# Fitting an antibody Fv to a mixed hydrophobic and charged site on glutaredoxin

This site on glutaredoxin from a Planctomycetota bacterium sets exposed proline and aromatic rings beside arginines and acidic residues. A binder has to cover the nonpolar surface while leaving the charged groups either partnered or open to water.

Target sequence: MRRMSKQQKTPVRMYSIPYCPFCVGAKQMLDELQIQYEDIDISGEPDRRAFTAQILPGHYSAPLILIGDEPIGGYDELRALHGGGELLPRIFEDA

Starting Fv: VH: EVQLVESGGGLVQPGGSLRLSCAASGYTFTSYVMNWVRQAPGKGLEWVGWILTGTGIPTYAADFKRRFTFSLDTSKSTAYLQMNSLRAEDTAVYYCAKMSHNGSDDPEESHVWGQGTLVTVSS VL: DIQMTQSPSSLSASVGDRVTITCSASQDVSQDLNWYQQKPGKAPKVLIYFASYLQSGVPSRFSGSGSGTDFTLTISSLQPEDFATYYCQQDWSDPETFGQGTKVEIK

Predicted starting complex, target first:
């Protein structure tokens, strides 16, 4: 049933800063795709670059996005997954 | 090499309109933020807004929301600033700028400014 | 809006002097604070981003420090080419705002 194709099987988390342009873009993209995600505001972290790098080595910026337990990166990586047709299959397991 | 080249400035009467262009090269245009900043003669820098070039999402400083519109032609790697209902206080050099956000040190995230284009609003 | 106040508005110094410019934000901007150098007739050039990170190609005599509301740009040994106006800018929230500038003149 078409409504069941929107059943999300994989949780998505985003570590974000409210006024970061890339965070705005990523949130809008996820919203338009009807992907539910947990938005974790890291504005209060004393060392935001170190915080993200502990989760994904070499990633020093917001957003930092995880599909399940896998950190995929930020805005560019999200766009690349969607443009390659790989984003929705990872999140929605349609039969 | 990242380059930004503004054009379209000139002399315009109050109430008039101009469209500025910002031609970008040397990086993936649609993956970044384009900022617009202006500087009145002898004055400091004033942020006009930004546009996220991959989605077209704009953000404007409050004073410009109703009179200025950002747009893009991604096939030409070009951002536009449409200015309407111009006033004498809009006289400034207008810059486009690719600005780094969120503390990234990726070379493609580096700050690059164009050389500016002068807009003069005078009777 | 977050107001950025620079101090001093201008200063004169000799080559070799240590120069310190401060920037105060009216609200907490975390580390989202950049420093720019602008020479007459030229576009601004970034020196420091994210409060303390030196932009590639900028001499190491430039440094930035601070977090929250109080930030400092330091030039450890002023050179003749450092004659310019310096601006701080917060990019923590919209509208992004600049300080009023600090003009550094060489004696």
């Amino acid at each position: 049933m078409r409504r069941m194709s929107k059943q999300q099987k994989t949780p998505v988390r985003m570590y974000s800063i409210p006024y970061c342009p890339f965070c705005v873009g990523a949130k809008q993209m996820l919203d338009e795709l009807q992907i539910q995600y947990e938005d974790i505001d890291i504005s209060g972290e004393p060392d935001r670059r170190a915080f993200t790098a502990q989760i994904l080595p070499g990633h020093y910026s917001a957003p930092l996005i995880l599909i399940g337990d896998e950190p995929i990166g930020g805005y560019d990586e999200l766009r690349a997954l969607h443009g390659g047709g790989e984003l929705l299959p990872r999140i929605f397991e349609d039969a | 090499e990242v380059q930004l080249v503004e054009s379209g400035g000139g002399l315009v009467q109050p109430g008039g309109s101009l469209r500025l262009s910002c031609a970008a090269s040397g990086y993936t245009f649609t993956s970044y933020v384009m900022n617009w900043v202006r500087q009145a003669p002898g004055k400091g820098l004033e942020w006009v807004g930004w546009i996220l070039t991959g989605t077209g999402i704009p953000t404007y400083a409050a004073d410009f929301k109703r009179r200025f519109t950002f747009s893009l032609d991604t096939s030409k790697s070009t951002a536009y600033l449409q200015m309407n209902s111009l006033r004498a206080e809009d006289t400034a050099v207008y810059y486009c700028a690719k600005m780094s956000h969120n503390g990234s040190d990726d070379p493609e995230e580096s700050h690059v400014w164009g050389q500016g284009t002068l807009v003069t609003v005078s009777s | 809006d977050i107001q950025m106040t620079q101090s001093p508005s201008s200063l004169s110094a000799s080559v070799g002097d240590r120069v310190t410019i401060t920037c105060s934000a009216s609200q907490d901007v975390s580390q989202d604070l950049n420093w720019y150098q602008q020479k007459p007739g030229k576009a601004p050039k970034v020196l420091i981003y994210f409060a303390s990170y030196l932009q590639s190609g900028v001499p190491s005599r430039f440094s930035g420090s601070g977090s929250g509301t109080d930030f400092t740009l330091t030039i450890s040994s002023l050179q003749p080419e450092d004659f310019a106006t310096y601006y701080c800018q917060q990019d923590w929230s919209d509208p992004e705002t600049f300080g009023q500038g600090t003009k550094v003149e060489i004696k």

Every structure and binding outcome here comes from prediction, with nothing measured. Numbering runs sequentially along each chain and follows no antibody scheme.

In the starting model, heavy-chain Val33, Trp50 and Leu52 cover target Pro21, Phe22 and Tyr75, while light-chain Asp32 and heavy-chain Asp105 pair with target Arg48 and Arg49, respectively. Each round is compared with the parent, the best design so far.

## Heavy-chain Trp32, Asp52 and Val57

With heavy-chain tryptophan in place of Tyr32, aspartate in place of Leu52 and valine in place of Ile57, the modelled interface deteriorates sharply. No reliable pose emerges. In the parent, Leu52 lies against target Phe22 and Tyr75, and Ile57 against target Val24 and Gln28. Burying a carboxylate beside those rings is plausibly costly, though no replacement is isolated.

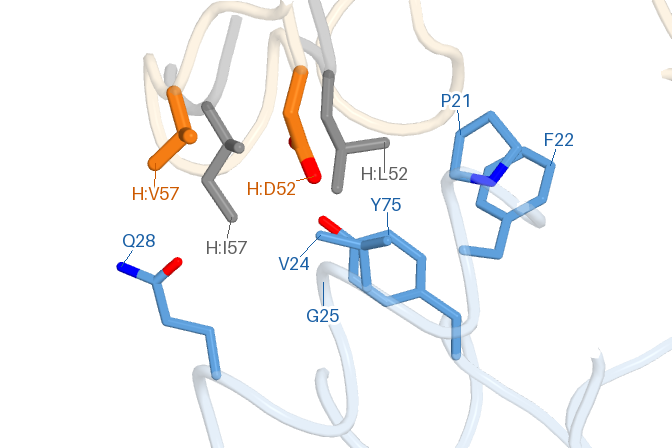
Heavy-chain Asp52 and Val57, overlaid on the parent's pose near target Phe22, Val24, Gln28 and Tyr75, with old side chains gray, new ones orange and target residues blue. These views use one predicted model apiece and draw its polar contacts as dashes; the text follows the consensus of the predictions, so the two can differ.

## Heavy-chain Leu30 and light-chain Ile50

Leucine in place of heavy-chain Thr30, with isoleucine in place of light-chain Phe50, is predicted to impair binding. Position 30 loses its backbone hydrogen bond to target Arg79. Phe50 covers target Arg48 and Arg49, whereas Ile50 reaches only Arg49, and two other hydrogen bonds to these arginines disappear. A flat ring may suit them better than a branched chain.

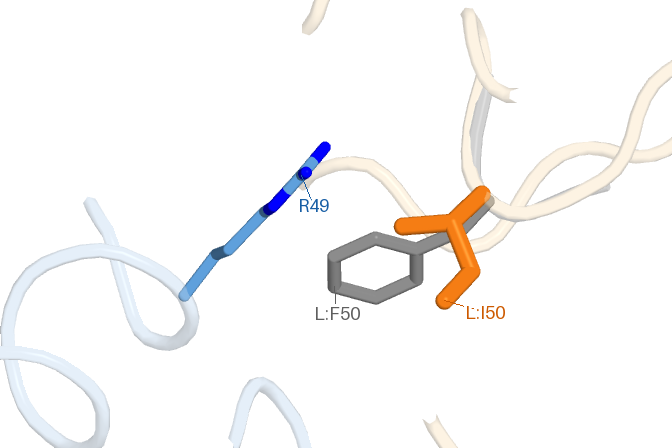
Light-chain Ile50 beside target Arg49, with the parent superimposed on the new pose.

## Heavy-chain Phe33, light-chain Phe92 and Tyr93

This round puts phenylalanine in place of both heavy-chain Val33 and light-chain Trp92, and tyrosine in place of light-chain Ser93. Predicted binding suffers severely, and the complex cannot be placed with confidence. All three original residues touch the target: Val33 at Pro21 and Phe22, Trp92 at Ile17 and Ser43, and Ser93 at Tyr19. Either enlarged side chain could crowd the interface.

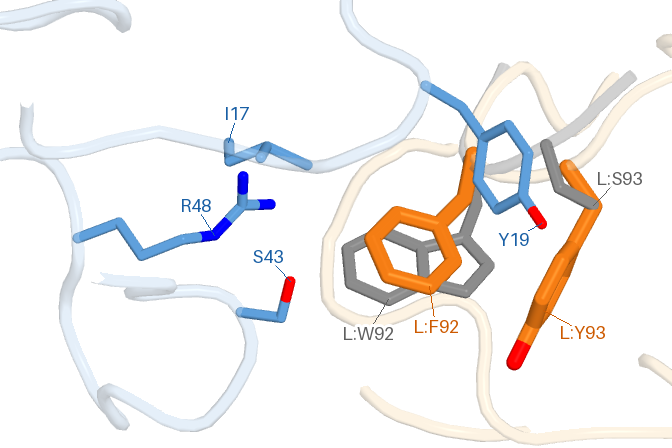
Light-chain Phe92 and Tyr93 on the parent's pose, near target Ile17, Tyr19 and Ser43.

## Heavy-chain Arg32 and Gln105, light-chain Glu32

The heavy chain takes arginine in place of Tyr32 and glutamine in place of Asp105, and the light chain glutamate in place of Asp32. The modelled interface deteriorates greatly, leaving no dependable pose. Both parental salt bridges are at stake: glutamine lacks the charge to pair with target Arg49, and the longer glutamate may misalign with target Arg48. Arg32 also adds charge near target Phe22.

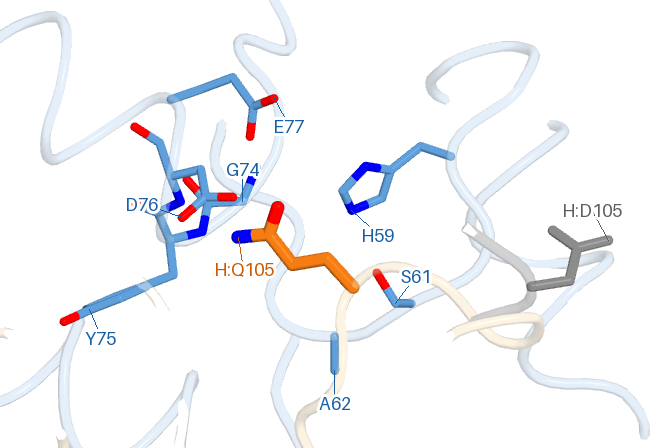
Heavy-chain Gln105 on the parent's pose, with target Ser61, Tyr75 and Asp76.

## Heavy-chain Phe33 and light-chain Phe92

Phenylalanine in place of both heavy-chain Val33 and light-chain Trp92 is predicted to impair binding severely. The pose is again uncertain, so that loss does not require light-chain Tyr93. Crowding at target Pro21 and Phe22, or thinner coverage of target Ile17, could be responsible.

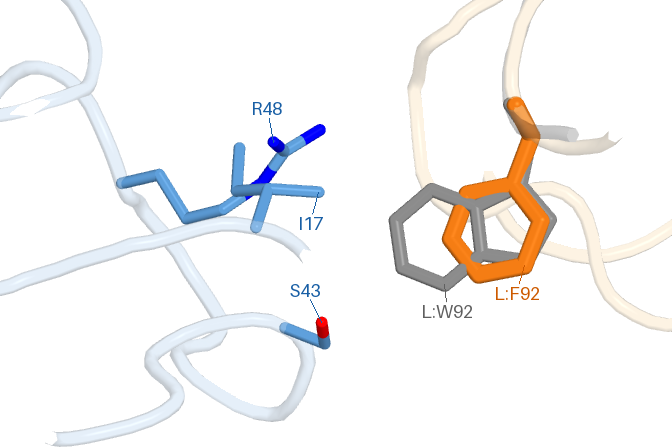
Light-chain Phe92 on the parent's pose, beside target Ile17, Ser43 and Arg48.

## Heavy-chain Phe33 and light-chain Gln32

With phenylalanine in place of heavy-chain Val33 and glutamine in place of light-chain Asp32, the modelled interface deteriorates drastically. All three Phe33 variants lack a credible pose, suggesting little room against target Pro21 and Phe22. However, Gln32 also removes the charge that pairs with target Arg48.

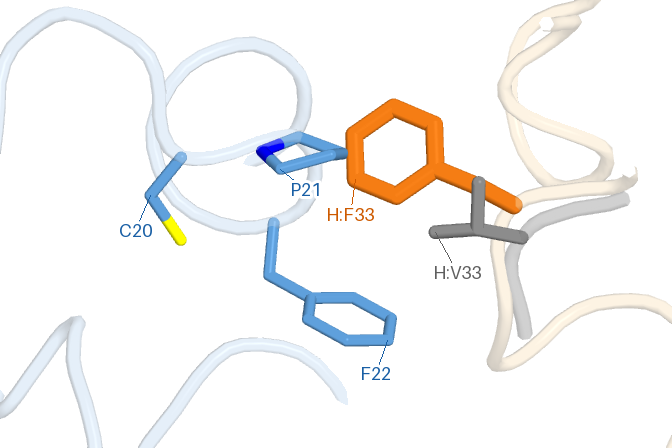
Heavy-chain Phe33 on the parent's pose, against target Cys20, Pro21 and Phe22.

## Light-chain Tyr30, Gln49 and Tyr94

The light chain receives tyrosine in place of both Ser30 and Asp94, and glutamine in place of framework Tyr49. Together they are predicted to impair binding. The Fv shifts: position 30 trades its hydrogen bond to target Arg48 for one to Glu32, and position 94 moves from target Tyr19 to Gly83. These contacts apparently do not compensate for the displacement, and the starting design remains the parent.

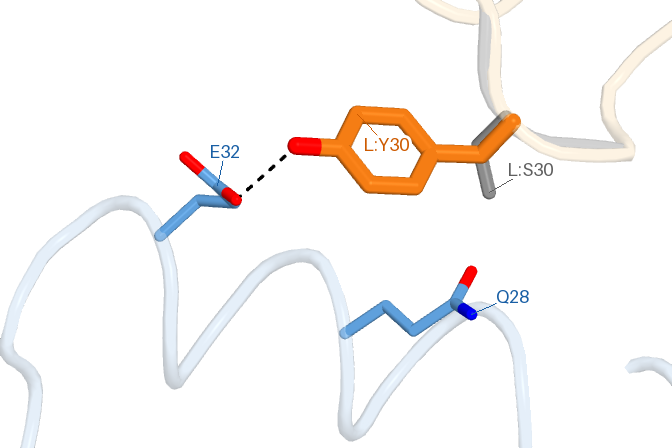
Light-chain Tyr30 with target Gln28 and Glu32, the parent superimposed on the new pose.

## Heavy-chain Thr58, light-chain Tyr30 and Tyr94

With threonine in place of heavy-chain Pro58 and tyrosine in place of both light-chain Ser30 and Asp94, the modelled interface improves. All three replacements carry forward.

Where Asp94 only grazes target Tyr19, Tyr94 rests against it and hydrogen-bonds to its backbone. Tyr30 gives up the bond to target Arg48 to lie against Ser43, and light-chain Gln31 gains a bond to the backbone of target Pro46. The rings plausibly fill space that the short side chains leave open. Thr58 makes no lasting contact, so contacts alone do not explain why the same tyrosines fare differently here.

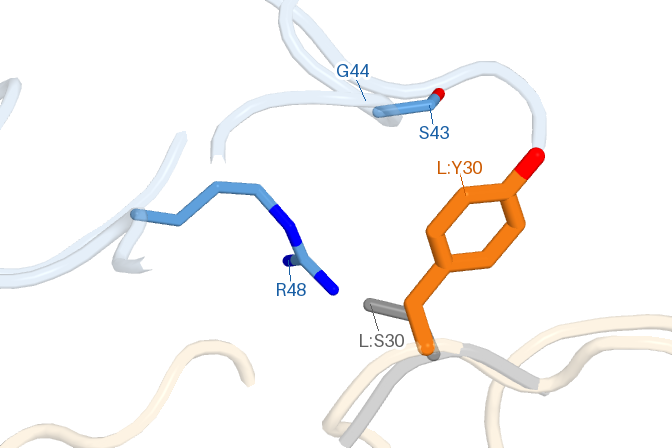
Light-chain Tyr30 beside target Ser43, Gly44 and Arg48.

## Heavy-chain Ser55 and light-chain Gln49

Serine in place of heavy-chain Thr55, with glutamine in place of light-chain Tyr49, is predicted to improve binding, and this variant becomes the parent. Both positions lose contact: Ser55 only brushes target Tyr75, against which threonine packs, and Gln49 drops a marginal contact with target Arg49. The contacts do not account for the gain.

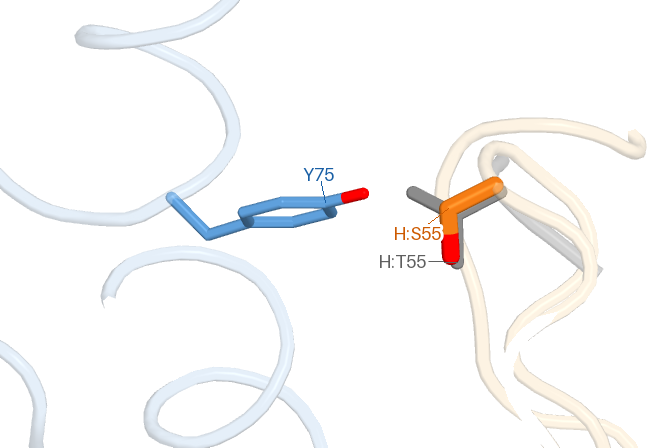
Heavy-chain Ser55 next to target Tyr75.

## Heavy-chain Met50 and Val52

Given heavy-chain methionine in place of Trp50 and valine in place of Leu52, the modelled interface deteriorates sharply. The Fv adopts a different pose, in which these positions leave target Pro21, Phe22 and Tyr75 for the area around Ala80. Both replacements are hydrophobic, which suggests that this patch also demands a particular size and shape.

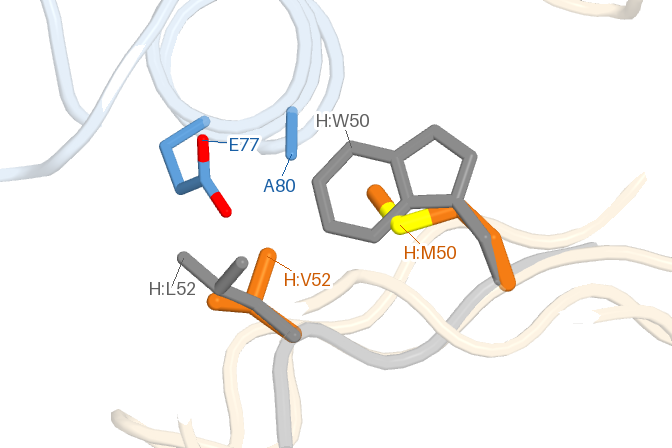
Heavy-chain Met50 and Val52 near target Glu77 and Ala80, with the parent superimposed on the new pose.

## Heavy-chain Asp102 and light-chain Lys94

This round puts aspartate in place of heavy-chain Asn102 and lysine in place of light-chain Tyr94. Predicted binding improves, and both are kept.

Asn102 only skims target Tyr60 and Ser61, whereas Asp102 packs against Tyr60 and makes a backbone hydrogen bond to target Arg49. Its negative charge may suit the nearby arginine, although no salt bridge appears. Lys94 loses tyrosine's hydrogen bond but still lies along target Tyr19, which heavy-chain Trp50 now touches and hydrogen-bonds. Heavy-chain Ser31 gains a bond to target Asp76, while light-chain Tyr30 and Ser93 lose some packing. The benefit may come from this wider adjustment.

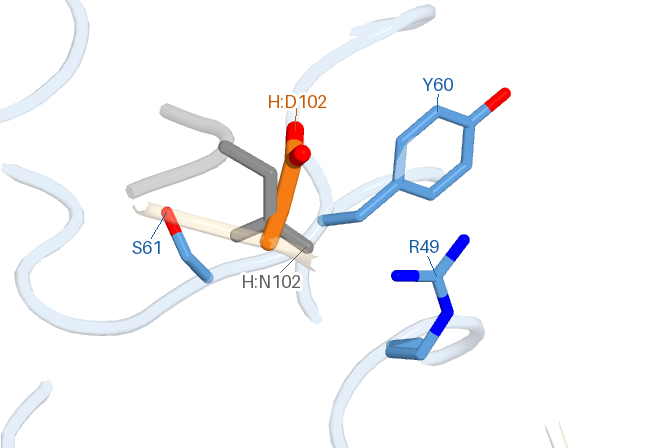
Heavy-chain Asp102 among target Arg49, Tyr60 and Ser61.

## Heavy-chain Trp32 and Met57

Heavy-chain tryptophan in place of Tyr32 and methionine in place of Ile57 are predicted to impair binding greatly. Their own contacts hardly change, with position 32 grazing target Phe22 and position 57 covering target Val24 and Gln28. Heavy-chain Leu52, however, slips from target Phe22 to Pro21. Disturbed packing may contribute, but the size of the loss is unexplained.

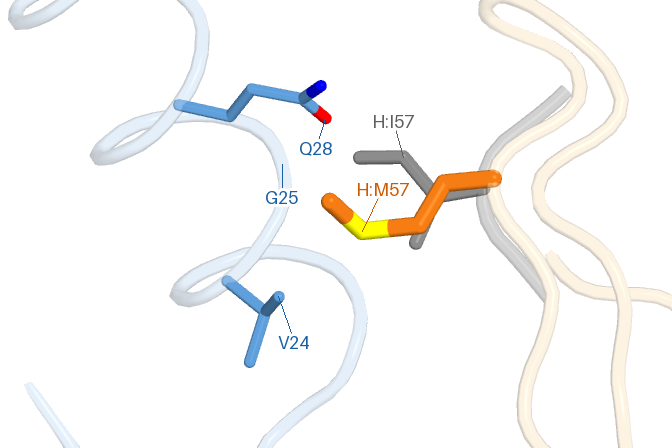
Heavy-chain Met57 against target Val24, Gly25 and Gln28.

## Heavy-chain Asn52 and light-chain His92

With asparagine in place of heavy-chain Leu52 and histidine in place of light-chain Trp92, the modelled interface deteriorates severely, and no trustworthy pose remains. In the parent, Leu52 covers target Phe22 and Tyr75, and Trp92 spans target Ile17, Pro18 and Ser43. More polar side chains probably serve these largely nonpolar patches poorly.

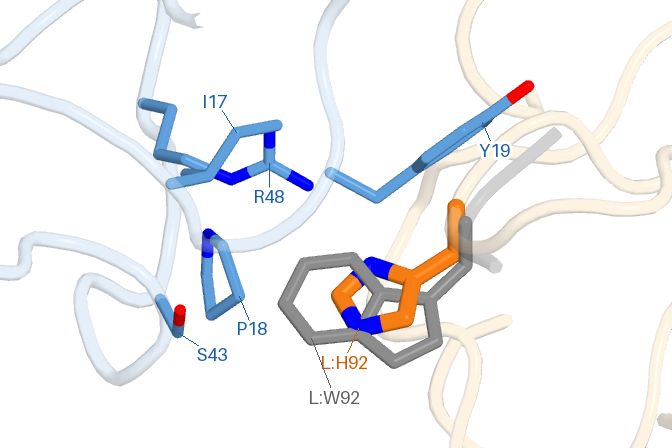
Light-chain His92 on the parent's pose, near target Ile17, Pro18 and Ser43.

## Heavy-chain Gly31 and light-chain Asn93

Glycine in place of heavy-chain Ser31 and asparagine in place of light-chain Ser93 leave predicted binding about the same, and the parent stays. Position 31 loses its hydrogen bond to target Asp76, while position 93 remains at the fringe of target Tyr19. New bonds from heavy-chain Thr30 and His101 to target Arg79 and Ser61 may offset this and other losses.

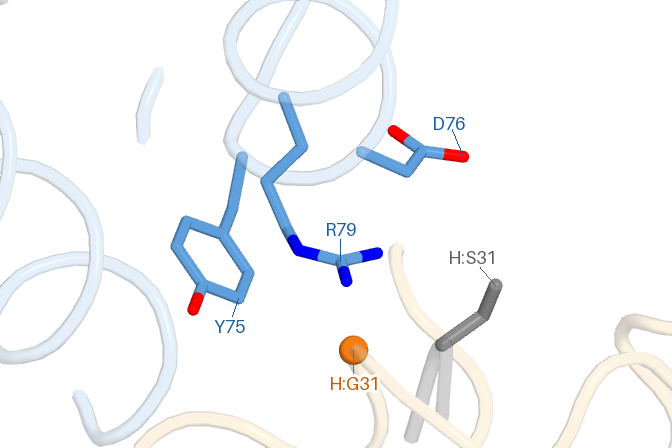
Heavy-chain Gly31 near target Tyr75, Asp76 and Arg79.

## Light-chain Phe30 and Ser32

The light chain takes phenylalanine in place of Tyr30 and serine in place of Asp32, a pairing predicted to impair binding. Phe30 keeps the contact with target Ser43, but Ser32 scarcely reaches target Arg48. The missing salt bridge is the likelier cause, though heavy-chain Asp102 also leaves target Tyr60.

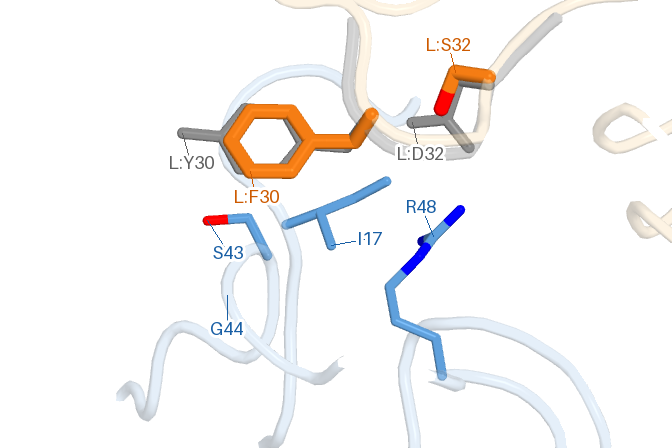
Light-chain Phe30 and Ser32 with target Ser43, Gly44 and Arg48.

## Heavy-chain Val31, light-chain Glu31 and Phe92

With valine in place of heavy-chain Ser31, glutamate in place of light-chain Gln31 and phenylalanine in place of light-chain Trp92, the modelled interface holds roughly steady. None is kept. Val31 swaps a hydrogen bond to target Asp76 for packing, and Glu31 loses the bond to the backbone of target Glu45. Phe92 retains target Ile17 and Ser43 but not Pro18. Its tolerance here points toward heavy-chain Phe33 in the earlier losses, although the parent differs.

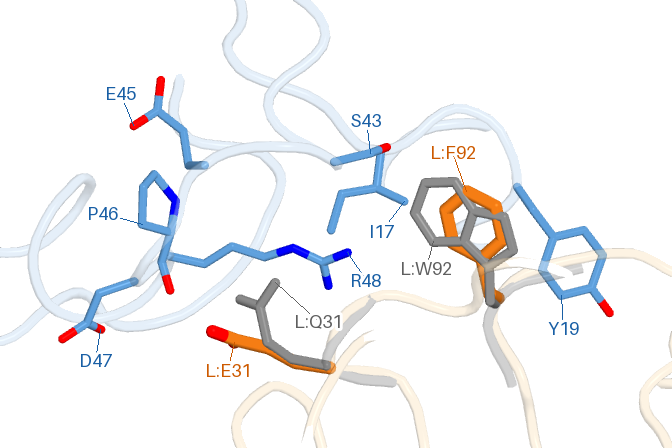
Light-chain Phe92 and Glu31 near target Ile17, Ser43, Glu45 and Arg48.

## Heavy-chain Ser102 and light-chain Val96

Serine in place of heavy-chain Asp102, with valine in place of light-chain Glu96, is predicted to impair binding. The pose shifts, and position 102 leaves target Arg49 and Tyr60. Target Tyr19 loses packing and hydrogen bonds from both Glu96 and heavy-chain Trp50. A new salt bridge between heavy-chain Asp106 and target Arg49 appears insufficient to compensate.

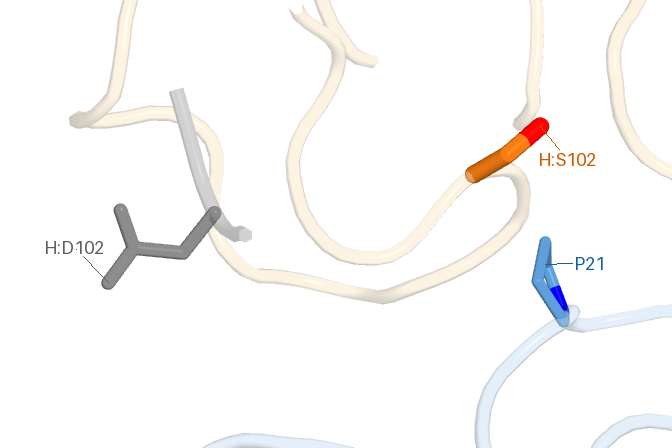
Heavy-chain Ser102 near target Pro21, with the parent superimposed on the new pose.

## The combined replacements and what the site asks for

The best design carries heavy-chain Ser55, Thr58 and Asp102 with light-chain Tyr30, Gln49 and Lys94. Its interface is modelled with confidence, and its predicted binding is far better than that of the starting Fv.

Final Fv: VH: EVQLVESGGGLVQPGGSLRLSCAASGYTFTSYVMNWVRQAPGKGLEWVGWILTGSGITTYAADFKRRFTFSLDTSKSTAYLQMNSLRAEDTAVYYCAKMSHDGSDDPEESHVWGQGTLVTVSS VL: DIQMTQSPSSLSASVGDRVTITCSASQDVYQDLNWYQQKPGKAPKVLIQFASYLQSGVPSRFSGSGSGTDFTLTISSLQPEDFATYYCQQDWSKPETFGQGTKVEIK

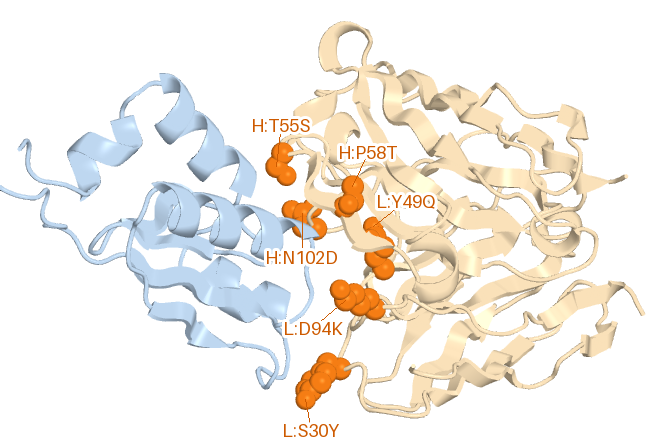
The final complex, with the target pale blue, the binder pale orange and replaced side chains as orange spheres.

The predictions favor closely fitted hydrophobic side chains over target Pro21, Phe22 and Tyr75: compact valine at heavy-chain 33, tryptophan at 50 and leucine at 52, with Ile57 alongside on target Val24 and Gln28. Target Ile17 and Ser43 suit an aromatic ring at light-chain 92, with another at light-chain 30 against Ser43.

Among polar contacts, the models favor light-chain Asp32 opposite target Arg48, and heavy-chain Asp102 and light-chain Phe50 near target Arg49. Target Tyr19 is best served by hydrogen bonds from heavy-chain Trp50 and light-chain Glu96, with packing from light-chain Lys94. Position 31 of either chain appears more permissive.

The predictions argue against bulk at heavy-chain 33, polar or smaller residues at heavy-chain 52, and removing the charge at light-chain 32. Every variant replacing heavy-chain Tyr32 also fares far worse, despite its slight contact. Because replacements always come in groups, these single-position preferences remain inferences.